Engineer: The target is a helix-turn-helix transcriptional regulator from Pseudomonadota.

Target sequence: MENYSCFALDRTFAALSEPTRRTILNQLVRGQEVTVTELARHLPIKLPTVLKHLNVLTQAGLVEREKRGRTVRVRLTPDPLKEAADWLTRYEGFWTQSLDRLTEIAEAREDAKRSSERKSPPKARGRS

Starting nanobody: EVQLVESGGGLVQAGGSLRLSCVASGIDSESYFQAWYRQPPGNERDWVATILFTSTFYADSVKGRFTVSRDNAKNTLYLQMNSLEPEDTATYYCWDQKHRIWGQGTLVTVSS

Here is the predicted structure of the unmutated complex.
């Protein structure tokens, strides 16, 4: 059955709201897979707690785990990050439009000043 | 199947610059998650830089000297290496996380 995307977005933001999980993701942005043991070695928490964080990240679709022989490898699956970023970008238009409007006003003043000083076109008349 | 081919390596004096390229080819070869690694002689492969969407991340040893970038139209990943040091001597590999593949590598030798 289809998963509804608003629940996926909720899980993504919930997963990102915890600093240890963000630290885990930062280690995974290197791109290559790491073992769970290697990941835990760089964290100041015990393995069972690392596994709980990895479960939350897996449920959010932010990591995948794969057993290879006796080891479990972890990799970043960043599609939910793109979806979260796209959602946040919806609101970027507010700030961008305000900045663009200020830029447009400044540029229009400069263009109008430049046009009237350098080449004011003669007013077209008398061809009636 | 996707293939990655690195190029741009060579011999350069300390303080010099090089730009490495990694061209991806094949069906569905576009990727938004790619990285540069390097393997110094006799050592393990070390992470250098990552591009993920439009964000870039760097190992501390290369911050401020190396820049990773991507040209989507050419399907090419770049590594601009400035202020090169002898410690940067290594075979440089590109990694594509989406396709889980390495390139063949390009050797960079930095002489003093």
């Amino acid at each position: 059955m289809e998963n509804y995307s608003c629940f996926a977005l909720d899980r993504t933001f919930a997963a990102l709201s915890e600093p240890t999980r963000r630290t885990i993701l930062n280690q995974l942005v290197r791109g290559q897979e790491v073992t769970v043991t290697e990941l835990a070695r760089h964290l100041p928490i015990k393995l069972p707690t690392v596994l709980k964080h990895l479960n939350v990240l897996t449920q959010a679709g932010l990591v995948e785990r794969e057993k290879r022989g006796r080891t479990v490898r972890v990799r970043l699956t960043p599609d939910p990050l793109k979806e979260a970023a796209d959602w946040l970008t919806r609101y970027e238009g507010f700030w961008t439009q305000s900045l663009d409007r200020l830029t447009e006003i400044a540029e229009a003043r400069e263009d109008a000043k430049r046009s009237s000083e350098r080449k004011s076109p003669p007013k077209a008349r008398g061809r009636s | 199947e996707v293939q990655l081919v690195e190029s741009g390596g060579g011999l350069v004096q300390a303080g010099g610059s090089l730009r490495l390229s990694c061209v991806a080819s094949g069906i569905d070869s576009e990727s938004y998650f790619q990285a540069w690694y390097r393997q110094p002689p006799g050592n393990e492969r070390d992470w250098v830089a990552t591009i993920l969407f439009t964000s870039t991340f760097y190992a501390d040893s290369v911050k401020g000297r190396f820049t990773v970038s991507r040209d989507n139209a050419k399907n090419t990943l770049y590594l601009q290496m400035n202020s090169l040091e002898p410690e940067d001597t290594a075979t440089y590999y590109c990694w594509d996380q989406k396709h889980r593949i390495w390139g063949q590598g390009t050797l960079v030798t930095v002489s003093s």

Analyst: All structures and binding effects here are computed rather than measured.

Engineer: Numbering each chain sequentially, what do the binder replacements p.Phe33Asn and p.Phe57Tyr do? Phe33 in CDR1 touches target Val29, Gly31, Leu76 and Pro78, and Phe57 in CDR2 also meets Val29.

Analyst: They are predicted to weaken binding greatly, and no reliable pose emerges. A small polar asparagine may cover that mostly nonpolar patch poorly, though Tyr57 could contribute.

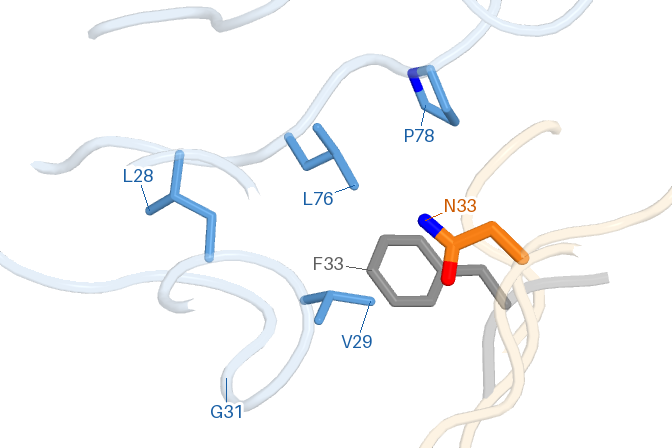
The p.Phe33Asn site near target Val29, Gly31, Leu76 and Pro78, with the old side chain gray, the new one orange and target residues blue. Each close-up shows one of several predicted models, with close polar atoms joined by dashes; the discussion ignores those that don't recur across predictions.

Engineer: What about p.Phe53Val with p.Phe57Gly? In CDR2, Phe53 rests on target Pro78 and Lys82, and Phe57 on target Val29.

Analyst: This mutant is expected to be a much weaker binder than the starting baseline. Its placement is uncertain. Removing both rings probably sacrifices packing, and glycine may loosen the backbone.

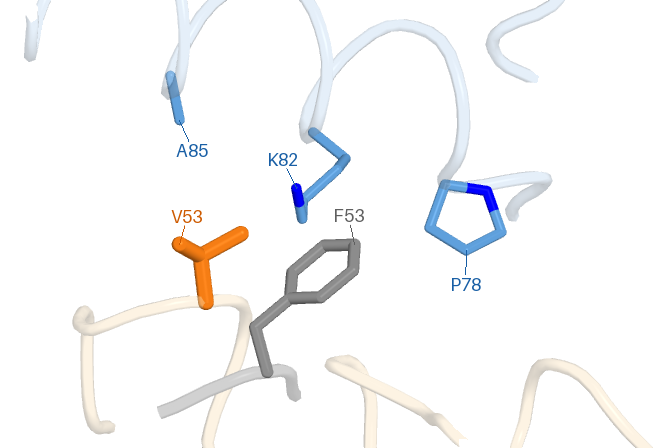
The p.Phe53Val site beside target Pro78, Lys82 and Ala85.

Engineer: And p.Leu52Met with p.Phe57Lys? These CDR2 positions touch target Pro78 and Val29, respectively.

Analyst: The pair is predicted to weaken binding. Met52 reaches target Leu76, Pro78 and Leu81, and Lys57 still meets Val29, but binder Tyr32 loses its packing against Pro78. Placing a charge beside valine may cost more than methionine's reach repays.

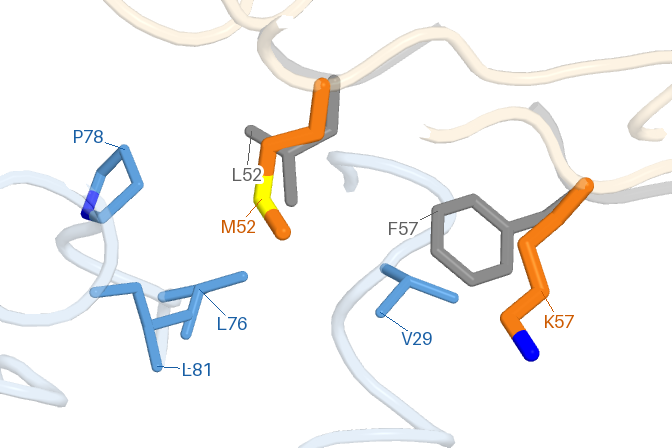
Replacements p.Leu52Met and p.Phe57Lys with target Val29, Leu76, Pro78 and Leu81.

Engineer: How do p.Tyr32Pro and p.Gln97Asn fare? Tyr32 in CDR1 touches target Pro78 and hydrogen-bonds to Asp79. Gln97 in CDR3 touches target Gly31 and hydrogen-bonds to Arg75 and the Leu76 backbone.

Analyst: Predicted binding is about unchanged, so the baseline stays. Pro32 makes no lasting contact, while Asn97 hydrogen-bonds to target Arg75 and the Gly31 backbone. Either the effects offset each other or Tyr32's contacts matter little.

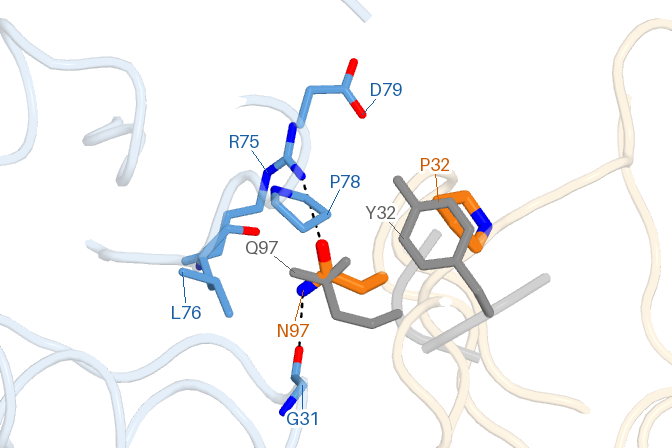
Replacements p.Gln97Asn and p.Tyr32Pro with target Gly31, Arg75, Pro78 and Asp79.

Engineer: What happens with p.Ala35Phe and p.Leu52Ala? Ala35 in CDR1 only grazes target Arg30, and Leu52 leans on target Pro78.

Analyst: A far weaker binder is expected, with no dependable pose. Phenylalanine may crowd a space suited to alanine, while shortening Leu52 may remove useful hydrophobic surface.

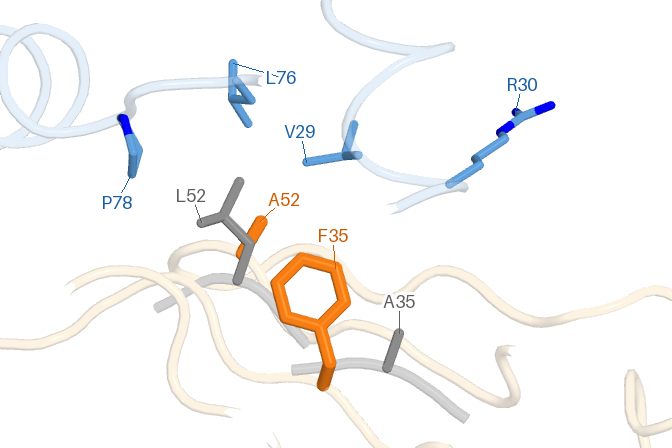
Replacements p.Ala35Phe and p.Leu52Ala with target Val29, Arg30, Leu76 and Pro78.

Engineer: And p.Phe33Lys with p.Phe57Tyr? Both original rings meet target Val29, and Phe33 also covers Gly31, Leu76 and Pro78.

Analyst: These are predicted to weaken binding sharply, leaving the contacts unresolved. Burying lysine in that patch is probably costly. However, Tyr57 also accompanies the Asn33 mutant, so neither result isolates position 33.

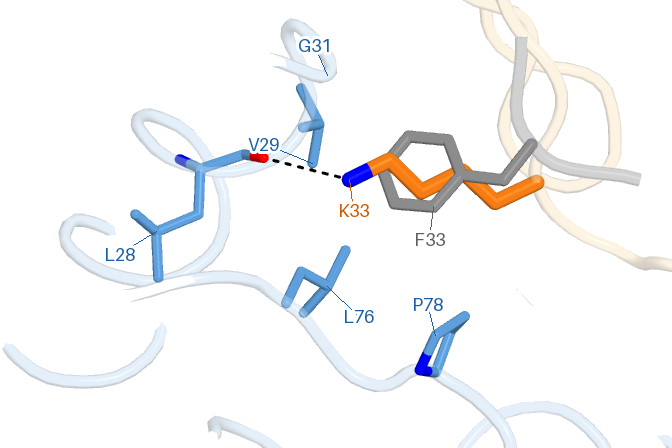
The p.Phe33Lys site among target Val29, Gly31, Leu76 and Pro78.

Engineer: What of p.Thr50Tyr with p.Phe53Gln? Thr50 in CDR2 touches target Val29 and hydrogen-bonds to the Val29 and Arg30 backbone. Phe53 lies against target Pro78 and Lys82.

Analyst: The mutant is expected to be a much weaker binder and cannot be placed confidently. Tyrosine may be too long to reproduce threonine's close backbone bonds, and glutamine offers less nonpolar surface than phenylalanine.

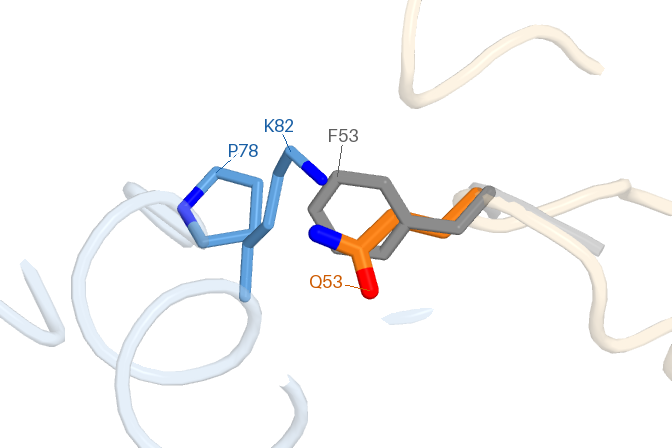
The p.Phe53Gln site, overlaid on the baseline pose, with target Pro78 and Lys82.

Engineer: How about p.Leu52Val with p.Arg100Leu? Leu52 touches target Pro78. Arg100 in CDR3 forms salt bridges with target Glu33 and Glu66, but sits near the target's positive Arg68 and Arg75.

Analyst: Together they are predicted to weaken binding severely, and no trustworthy pose results. Losing the salt bridges may outweigh any relief from repulsion, and valine shortens the reach of position 52.

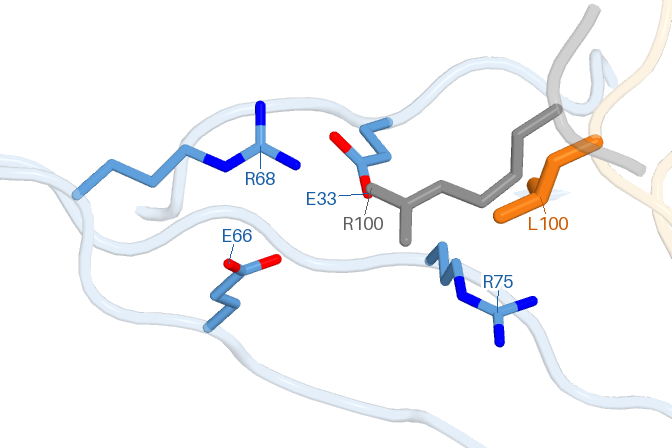
The p.Arg100Leu site with target Glu33, Glu66, Arg68 and Arg75.

Engineer: What do p.Tyr32Ile and p.Phe33Tyr do? Tyr32 contacts target Pro78 and Asp79, while Phe33 covers target Val29, Gly31, Leu76 and Pro78.

Analyst: A weaker binder is expected. Ile32 touches only target Lys82. Tyr33 keeps the ring's contacts and adds hydrogen bonds to the target backbone at Leu28, Val29 and Gly31. Binder Phe53 gains target Leu81, while Gln97 loses its bond to target Arg75. The new bonds may not repay the cost of stripping water from a hydroxyl.

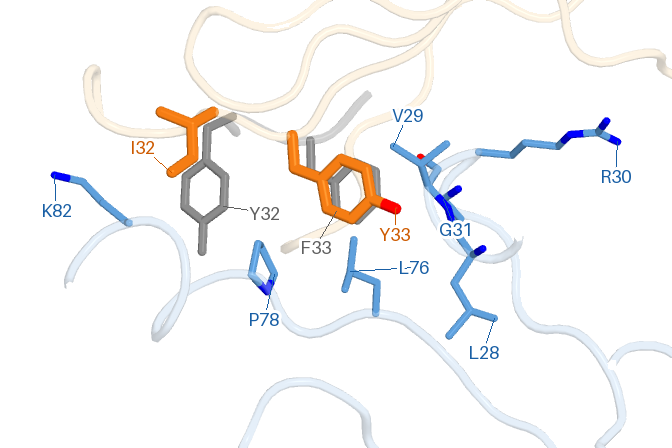
Replacements p.Phe33Tyr and p.Tyr32Ile with target Leu28, Val29, Gly31 and Lys82.

Engineer: And p.Tyr32Leu with p.Phe33Leu, starting from those same contacts?

Analyst: This pair is predicted to strengthen binding, and the mutant becomes the baseline. Leu32 lies against target Pro78, Asp79 and Lys82, while Leu33 keeps only Val29 and Gly31. Binder Thr50, Gln97 and Arg100 lose polar links to target Arg30, Arg75 and Glu66, respectively. Leu32's broader packing may compensate, but the contacts do not fully explain the gain.

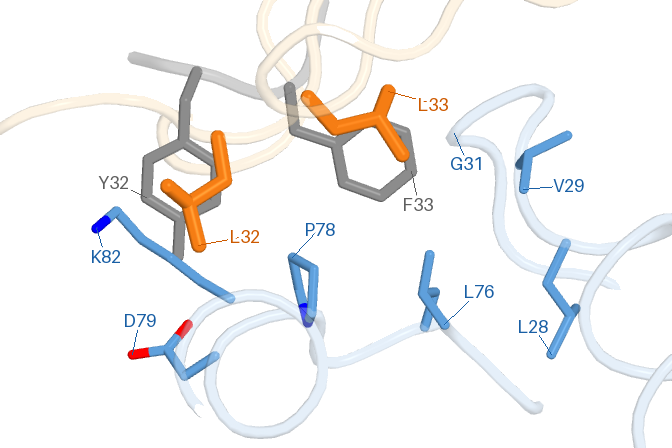
Replacements p.Phe33Leu and p.Tyr32Leu with target Val29, Gly31, Pro78, Asp79 and Lys82.

Engineer: From that baseline, what about p.Thr50Ile and p.Phe57Lys? Both positions touch target Val29, and Thr50 hydrogen-bonds to its backbone.

Analyst: They are predicted to weaken binding greatly, with no clear pose. Isoleucine lacks threonine's hydroxyl and lysine brings charge to a nonpolar contact, so both may loosen the hold on Val29.

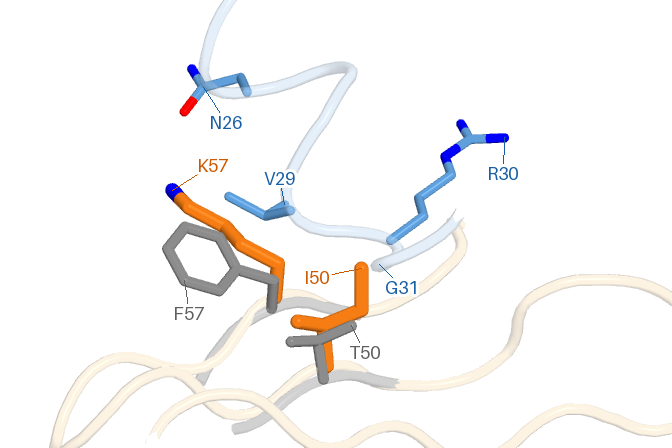
Replacements p.Phe57Lys and p.Thr50Ile, overlaid on the baseline pose, near target Asn26, Val29 and Arg30.

Engineer: What follows from p.Leu32Tyr with p.Leu52Ala? Both leucines meet target Pro78, and Leu32 also reaches Asp79 and Lys82.

Analyst: This is expected to be a far weaker binder, and its contacts are uncertain. Both Ala52 mutants fare badly, suggesting that the position needs bulk, although undoing Leu32 may also hurt.

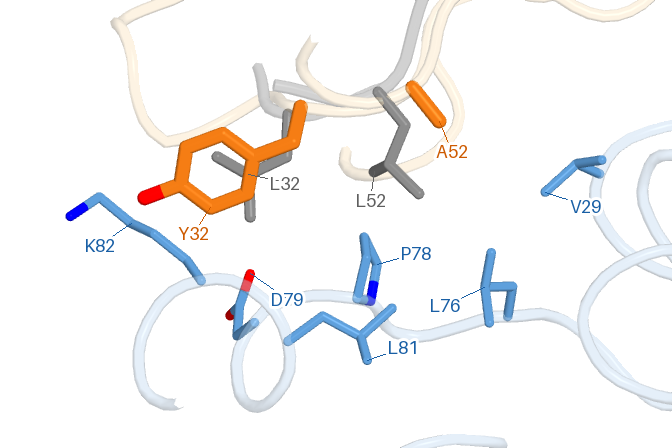
Replacements p.Leu32Tyr and p.Leu52Ala with target Pro78, Asp79, Leu81 and Lys82.

Engineer: And p.Thr50Tyr with p.Leu52Met? Thr50 bonds to the target's Val29 backbone, and Leu52 touches its Pro78.

Analyst: The combination is predicted to weaken binding drastically, giving no reliable pose. Met52 retains a pose in an earlier mutant, so crowding by Tyr50 seems the likelier cause, though the backgrounds differ.

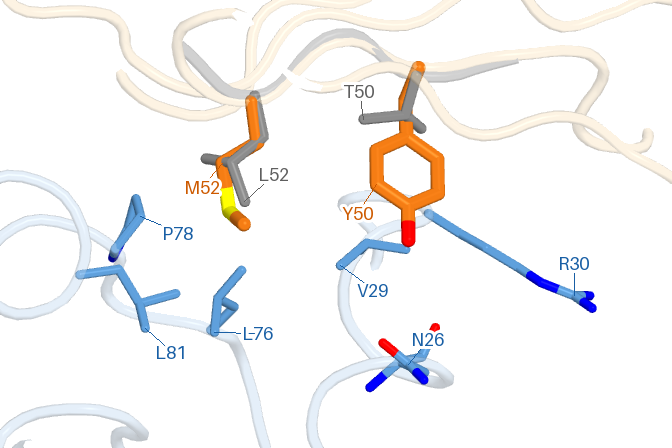
Replacements p.Thr50Tyr and p.Leu52Met, overlaid on the baseline pose, near target Val29, Arg30 and Pro78.

Engineer: How do p.Ala35Asp and p.Phe57Ile fare? Ala35 brushes target Arg30, and Phe57 rests on target Val29.

Analyst: A much weaker binder is expected. No dependable pose supports a salt bridge to Arg30. Aspartate may instead bury an unpaired charge, and isoleucine may fit Val29 less well than a flat ring.

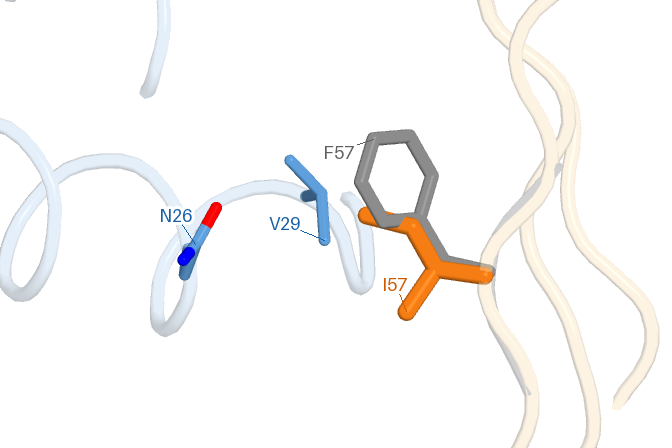
The p.Phe57Ile site, overlaid on the baseline pose, with target Asn26 and Val29.

Engineer: What about p.Leu52Phe with p.Trp95Phe? Leu52 meets target Pro78. Trp95 in CDR3 covers target Gly31 and Gln32 and hydrogen-bonds to the Gly31 backbone.

Analyst: These are predicted to weaken binding. Phe52 touches target Pro78 and Leu81, but Phe95 keeps only the packing on Gly31. Reduced contact at 95 or an awkward ring at 52 could be responsible.

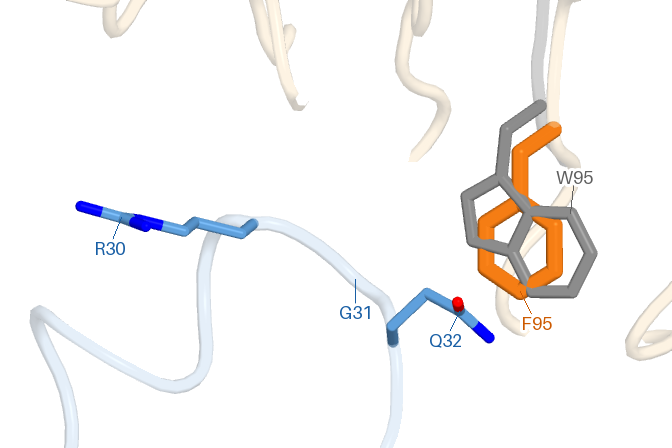
The p.Trp95Phe site with target Arg30, Gly31 and Gln32.

Engineer: And p.Phe53Val with p.Trp95Tyr? In this baseline Phe53 touches target Leu81 and Lys82, while Trp95 engages target Gly31 and Gln32.

Analyst: The mutant is expected to be a stronger binder and becomes the baseline. Both new residues keep those packing partners, though the tryptophan's hydrogen bond goes. Binder Leu52 gains target Leu76 and Leu81, and Gln97 bonds to the target's Gly31 backbone. Smaller side chains may let their neighbours settle closer. The earlier Val53 mutant's loss may therefore reflect Gly57 or its different background.

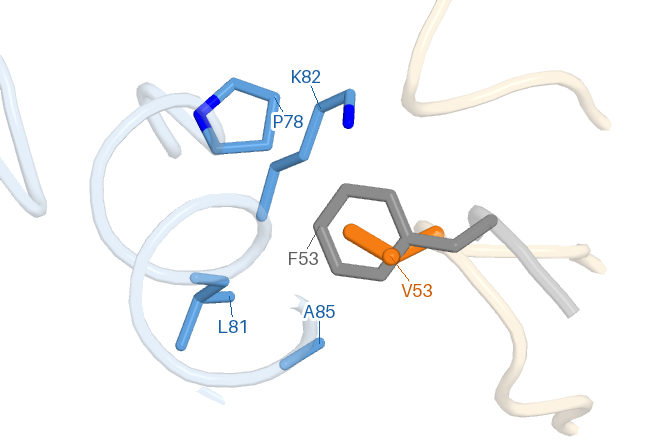
The p.Phe53Val site with target Pro78, Leu81, Lys82 and Ala85.

Engineer: What do p.Leu33Phe and p.Thr54Arg do? Leu33 touches target Val29 and Gly31, while Thr54 in CDR2 has no persistent partner.

Analyst: They are predicted to strengthen binding, and both join the baseline. Phe33 spans target Val29, Arg30, Gly31, Leu76 and Pro78. Arg54 touches target Ala85 and forms a salt bridge with Asp86. Binder Tyr37, Gln97 and Arg100 gain polar links to target Gln32, Arg75 and Glu66, respectively, while Leu52 leaves target Pro78 and Gln97 loses its Gly31 bond. Fuller packing and the new charge pair may both help.

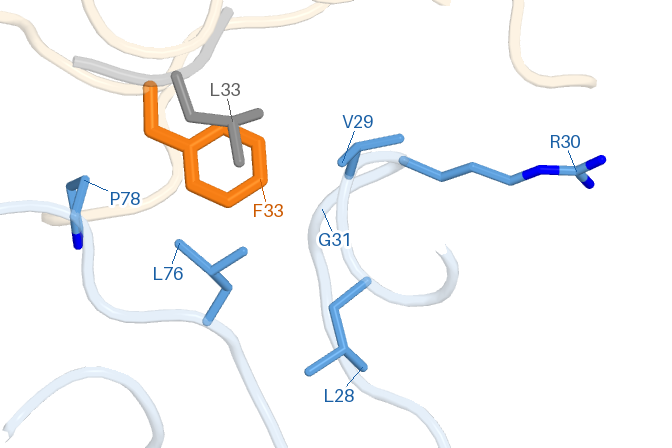
The p.Leu33Phe site among target Val29, Arg30, Gly31, Leu76 and Pro78.

Engineer: Which design is best overall?

Analyst: This last baseline, which is expected to be a far stronger binder than the start and has a confidently modelled interface. It carries p.Tyr32Leu, p.Phe53Val, p.Thr54Arg and p.Trp95Tyr, with Phe33 restored.

Final nanobody: EVQLVESGGGLVQAGGSLRLSCVASGIDSESLFQAWYRQPPGNERDWVATILVRSTFYADSVKGRFTVSRDNAKNTLYLQMNSLEPEDTATYYCYDQKHRIWGQGTLVTVSS

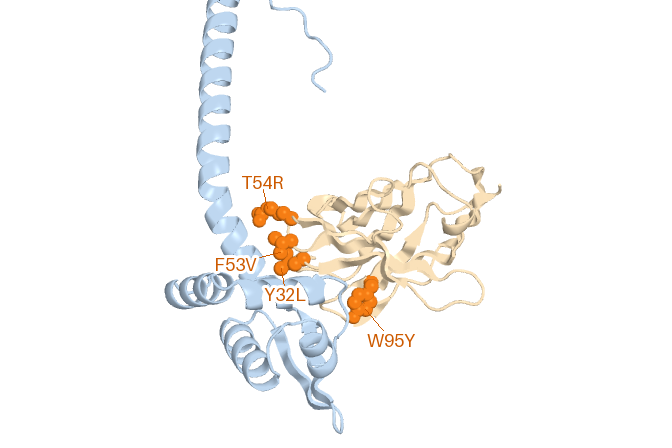
The whole final complex, with the target pale blue, the binder pale orange and side chains that differ from the start as orange spheres.

Engineer: What does this target want from a binder?

Analyst: The predictions favor nonpolar cover over target Val29, Leu76, Pro78 and Leu81, supplied by binder Leu32, phenylalanine or leucine at 33, Leu52, Val53 and Phe57. They also favor a small hydrogen-bonding Thr50 against the target backbone, and binder aromatics Tyr37, Trp47, Tyr95 and Trp102 around the target loop from Arg30 to Gln32. Polar partners complete the site: binder Gln97 bonds to the target backbone, Arg100 pairs with target Glu33 and Glu66, Arg54 with target Asp86, and binder Glu30 with target Lys82.

Because the replacements come in pairs, individual preferences remain inferences. On the binder, the predictions disfavor polar or charged residues at 33, bulk or charge at 35, larger residues at 50, shortening Leu52, and giving up Phe57 or Arg100.